The target was a bacterial AMMECR1 domain-containing protein: MPTDPLGSALLVSARNAIGAKFGRPPQPVTPLPELTAPGASFVTLTQNGQLRGCIGSLEAQRPLASDVAENAFAAAFRDRRFPPLSEQELPRTRVEVSLLTPAEPFPVRSEEDALARLRPGVDGLILSYGRRRATFLPQVWESLPEPRQFMAQLKLKAGLAADFWDPEIRLARYGVRKWKET

The starting design was a 73-residue minibinder: MSEDYDLDAFESLSPNIKEVLQNIFEAARRRRRRGRPTPESAIRDTRLIYAMFGDILEDPEDMDKLLEMYRQA

The predicted pose of the binder on its target:
Amino acid sequence: MPTDPLGSALLVSARNAIGAKFGRPPQPVTPLPELTAPGASFVTLTQNGQLRGCIGSLEAQRPLASDVAENAFAAAFRDRRFPPLSEQELPRTRVEVSLLTPAEPFPVRSEEDALARLRPGVDGLILSYGRRRATFLPQVWESLPEPRQFMAQLKLKAGLAADFWDPEIRLARYGVRKWKET
Amino acid sequence: MSEDYDLDAFESLSPNIKEVLQNIFEAARRRRRRGRPTPESAIRDTRLIYAMFGDILEDPEDMDKLLEMYRQA
Repeated sequence: MPTDPLGSALLVSARNAIGAKFGRPPQPVTPLPELTAPGASFVTLTQNGQLRGCIGSLEAQRPLASDVAENAFAAAFRDRRFPPLSEQELPRTRVEVSLLTPAEPFPVRSEEDALARLRPGVDGLILSYGRRRATFLPQVWESLPEPRQFMAQLKLKAGLAADFWDPEIRLARYGVRKWKET
Repeated sequence: MSEDYDLDAFESLSPNIKEVLQNIFEAARRRRRRGRPTPESAIRDTRLIYAMFGDILEDPEDMDKLLEMYRQA
């Protein structure tokens, strides 16, 4: 079990949500301010290192504790790639929670400045221009390791031309924190 | 590559999104030629597809179809 109080609370929240389907009493969850603040998470279930379910949120629209609980339930029972999780599967099922950290403004002088300062494999990136908005999570770097291509595809996702740049483009970046049951 | 992915099955996706998908699938194809699949790669691919497109796909069956196309790239 992780020693981080937030990670422990999120892993327990996820397991409680799954166990509730089977009438299992919840384990106590330490109250933390982060649990009531809006948060976006992914819950991944594995068995013997293999995927058993994975559901997540890309936007922080509901309290983090609720987001984790709902994603855990969906990963266990509503991931269409798998049958609903059975109670006898619980002891061999491992939970991982990924939390998107709050986005922070990423002010840049130019596109070339942005490209030079992006951190491949690390930065999640949000691009906004007028009503257009798109987000890539850090995992996207695995497919687009070159910053110019990463930015070009993000612009396309936002409905902009791949080579478009305007000083009114606003960027924000964020990270991902992960906790896994052992 | 001369092979195109059948993105017409996704009528609600804009031409820009289809272009992003084409580029992502091509990048995945290049990466797989250099490496061997592992059990961990299925977890990674699922997270990647959610990371790129989870905010724009409305039908869960579309997400499943997209993941399958990605794995076959």

The binder's first helix lay against target helical residues Q153, L156 and K157. Its second helix crossed the target's strands at F42, T44, L51 and F136 and formed salt bridges with E96, E142 and K157, while its third reached target loop residue R81. All structures and binding outcomes described here were computed, and none was measured.

The variant combining A51Q, D55E and D64E was predicted to bind less well than the starting design. In the second helix, A51 had rested on target L137 and D55 had paired with target K157, while D64 in the third helix had grazed target R80. The variant could not be placed reliably, so its contacts offered no explanation.

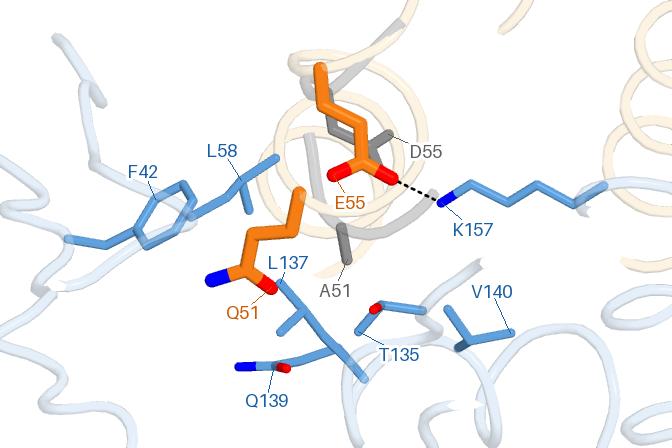
A51Q and D55E near target L58, L137 and K157, with old side chains gray, new ones orange and target residues blue. Only one of the repeated predictions is pictured each time, with dashes for its possible hydrogen bonds; the discussion ignores those that don't recur across predictions.

Between the starting design and the L67I variant, the better predicted binder was the variant. Leucine in the third helix had packed against target R81, whereas isoleucine, which branches nearer the backbone, only brushed it and perhaps left the arginine more room. Binder L48 gained contact with target S143 as R31 lost its hydrogen bond there. L67I was carried forward.

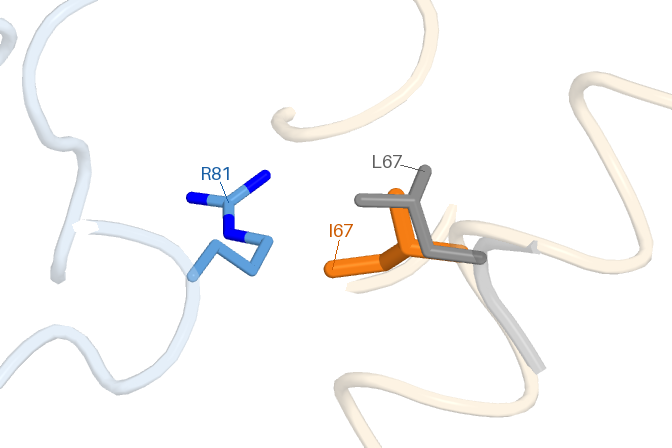
L67I beside target R81.

According to the model, P39E, R47L and A51L together probably impaired recognition. Along the second helix, E39 drew back from target Q50, and the leucine at 51 reached target F42 and Q139 as well as L137. L47 found target L51 and C54 but gave up arginine's hydrogen bond to T44 and salt bridge with E96. The added packing apparently did not repay these losses.

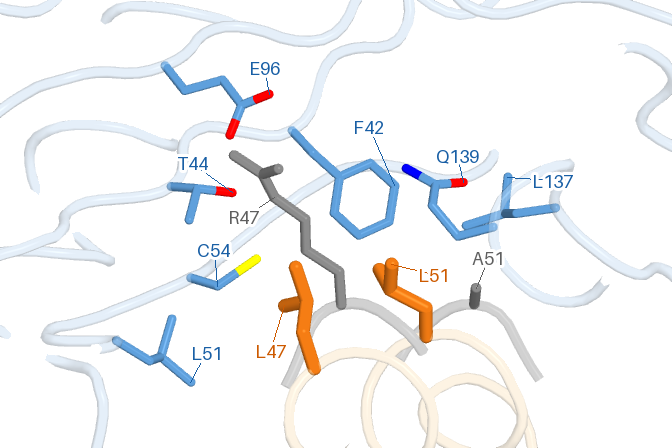
A51L and R47L among target F42, T44, E96 and L137.

After M52A, E61D and D64A, the binder was expected to hold the target far more tightly than the best design so far. A52 in the second helix shed methionine's contact with target V140 but kept F136 and the backbone hydrogen bond to K157. In the third helix, D61 settled against target R80, and A64 removed a negative charge near target D79 while packing on R80 and R81. Less bulk and less repulsion may both have helped, though their shares could not be separated. All three replacements were kept.

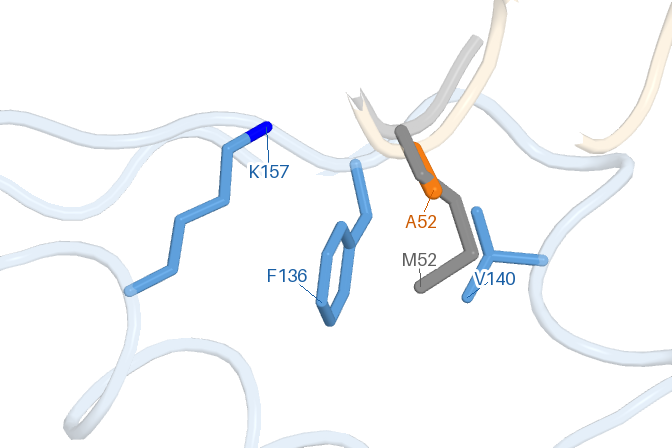
M52A beside target F136, V140 and K157.

The computed effect of I17S on binding was negative. Isoleucine in the first helix had lain against target K157, which serine scarcely reached. Lysine has a long hydrocarbon stem beneath its charge, and covering that stem was probably useful.

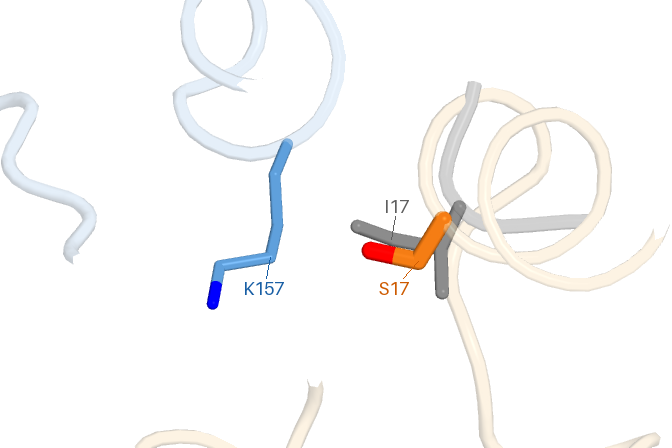
I17S beside target K157.

With A42M and I43F, predicted affinity decreased sharply. Both original second-helix residues had touched target L51. F43 kept that contact and added target T44 and T46, but M42 found no stable partner, and binder T46, L48 and I56 each lost packing. The larger side chains may have disturbed the seating of the helix.

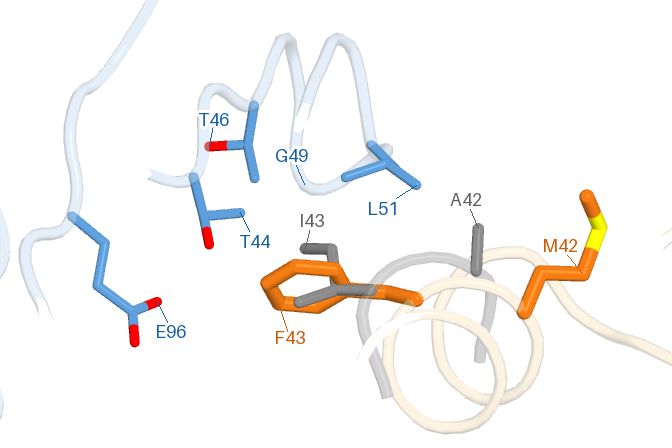
I43F and A42M near target T44, T46 and L51.

The combination of L48I, A51M and I67F was judged highly detrimental to modelled binding. I48 lost target V140, while M51 spread onto target F42 and Q139 but lacked alanine's backbone-to-backbone hydrogen bond with L137. F67 pressed on target R81, which lost its contact with binder A64. Any of these losses could have contributed.

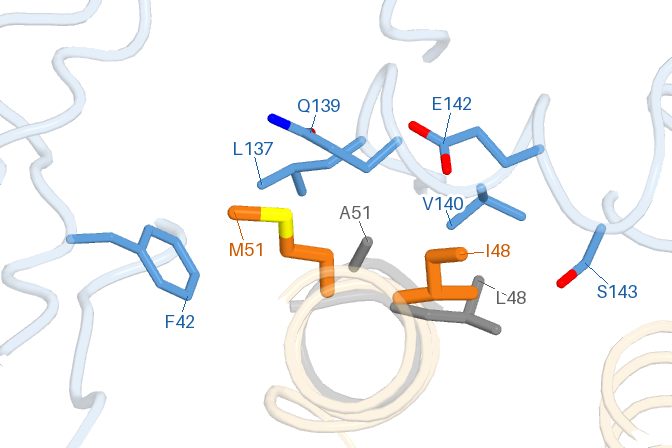
A51M and L48I near target F42, L137, Q139 and V140.

Set against a variant bearing I17F and A52W, the best design so far was by far the better predicted binder. I17 and A52 had both engaged target K157, and A52 also F136. Two aromatic side chains might have overfilled this region, but no dependable bound structure emerged to confirm it.

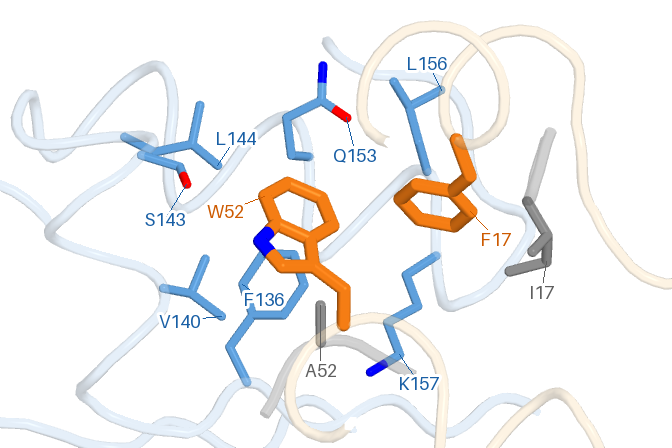
A52W and I17F near target F136, L156 and K157.

In the model, N23S with G54L probably impaired recognition severely. S23 in the first helix preserved asparagine's hydrogen bond and packing with target Q153. In the second, G54 had merely skimmed target L58, whereas leucine engaged F42, S57 and L58, and binder L48 lost target Q139. Crowding at 54 was plausible, although the contacts did not clearly explain so large a decline.

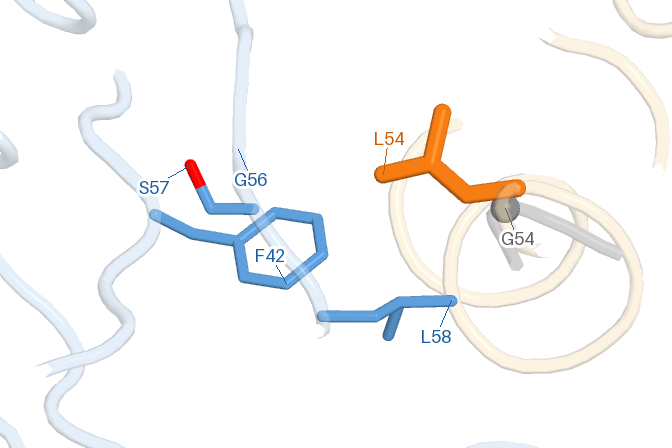
G54L beside target F42, S57 and L58.

After I67M alone, the binder was predicted to grip the target much more loosely. Methionine packed on target R81, which isoleucine had hardly touched, and binder A64 lost its own contact with that arginine. Leucine, phenylalanine and methionine had now all leaned on R81 in designs that fared worse than their isoleucine counterparts, suggesting that this extra contact hindered the fit.

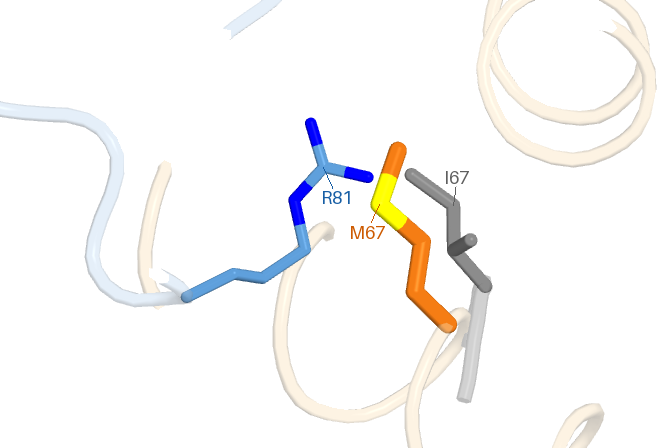
I67M beside target R81.

The joint effect of N16R, R47W and I67M on computed binding was strongly negative. In the first helix, R16 moved its hydrogen bonding from the backbone of target L156 to G159 and L160. W47 exchanged polar links to target T44 and E96 for packing on F42, S98 and L137. With M67, binder A64 again lost target R81. Since I67M was very damaging alone, the other replacements could not be judged.

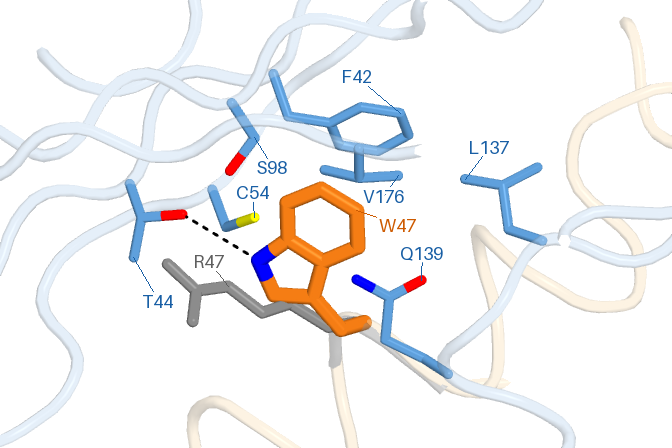
R47W among target F42, T44, S98 and L137.

Expected affinity fell steeply in the variant with A52S, G54L and D61E. S52 kept the backbone hydrogen bond to target K157 but lost F136, a ring probably better suited to alanine's methyl group than to a hydroxyl. L54 packed on target L58 and E61 formed a salt bridge with R80, while binder T46 lost target C54 and its hydrogen bond to R81. The new ion pair did not rescue the combination.

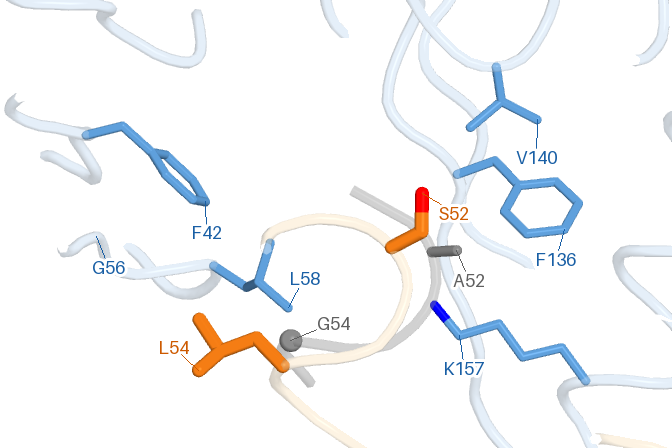
A52S and G54L near target L58, F136 and K157.

For N16G, A42K and A52M together, the computed verdict was unfavorable. G16 forfeited asparagine's hydrogen bond to target L156, and K42 made only glancing contact with target L51, where alanine had packed. M52 reached target V140 and L144, but the contacts that binder V20, A27 and L48 had gained alongside M52A disappeared. This hinted that a small residue at 52 let both helices settle closer.

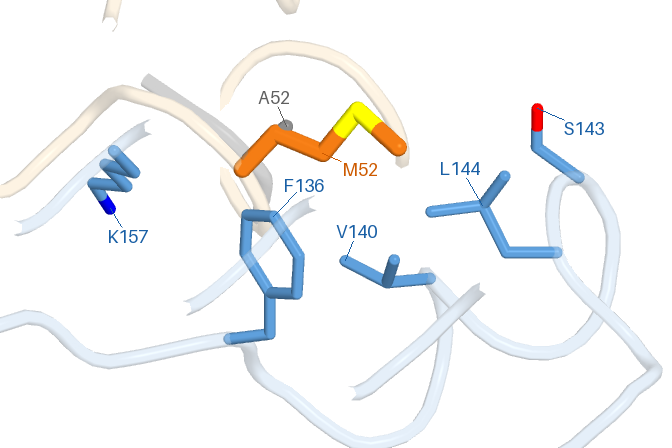
A52M beside target F136, V140 and L144.

Of the best design so far and a variant with R47E and A51G, the variant was the better predicted binder. R47 had paired with target E96 while lying near the like-charged K178. Glutamate reversed this arrangement, bridging to K178 while lying near E96, and lost the hydrogen bond to target T44. G51 gave up packing on target L137 but kept the hydrogen bond between their backbones. The new charge pairing, the reduced bulk or both may have helped, and both replacements were retained.

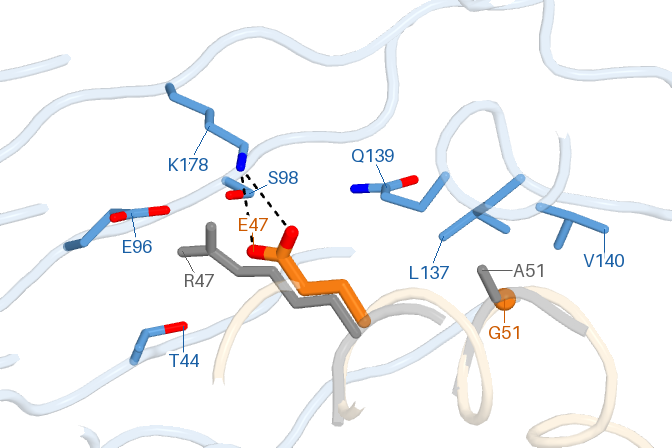
R47E and A51G near target E96, L137 and K178.

By the model's estimate, E58K probably left recognition intact. The glutamate, in a binder loop, had no consistent partner, and lysine only grazed target E59, apparently too lightly for the opposite charges to matter. The replacement was not adopted.

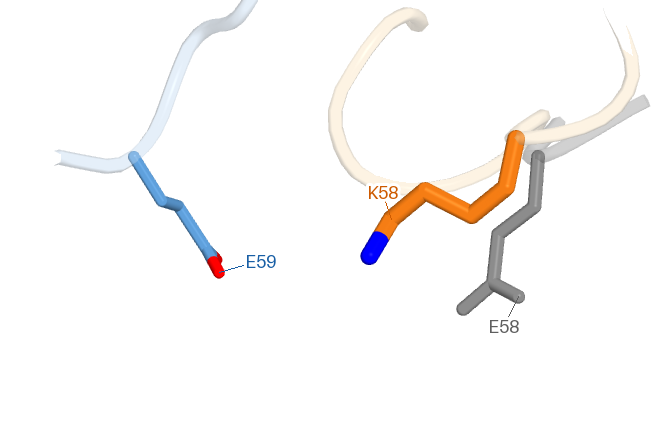
E58K beside target E59.

The best design overall carried R47E, A51G, M52A, E61D, D64A and L67I and was predicted to bind far better than the start: MSEDYDLDAFESLSPNIKEVLQNIFEAARRRRRRGRPTPESAIRDTELIYGAFGDILEDPDDMAKLIEMYRQA

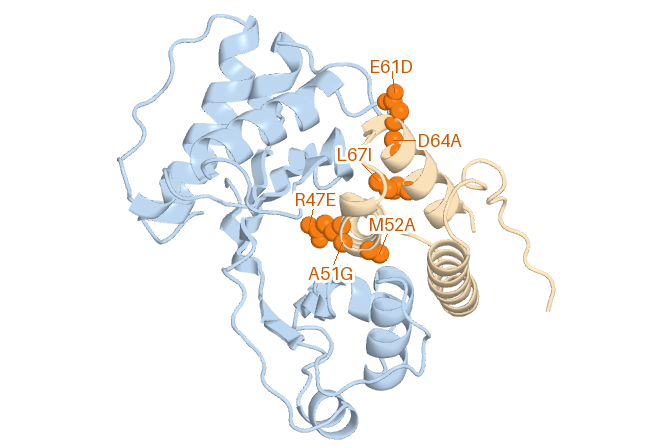
The final complex, with the target pale blue, the binder pale orange and side chains that differ from the start as orange spheres.

The predictions favored a first helix with hydrophobic I17 against target K157, in a design where N16 and N23 hydrogen-bonded to the target's L156 backbone and Q153. In the second helix they favored small residues at the center, with G51 bonded to the backbone of target L137 and A52 against F136. These were flanked by salt bridges from E47 and D55 to target K178 and K157, while A42 and I43 covered target L51. Against the target's R80 and R81, the preferred set was acidic D61, small uncharged A64 and lightly touching I67.

The clearest things to avoid, because they were tested singly, were serine at binder position 17 and methionine or leucine at 67. Combined replacements also argued, less certainly, against added bulk at 42, 43, 51, 52 and 54, serine at 52, and hydrophobic residues at 47. On this surface, the predictions generally favored a compact fit over larger side chains that touched more of the target.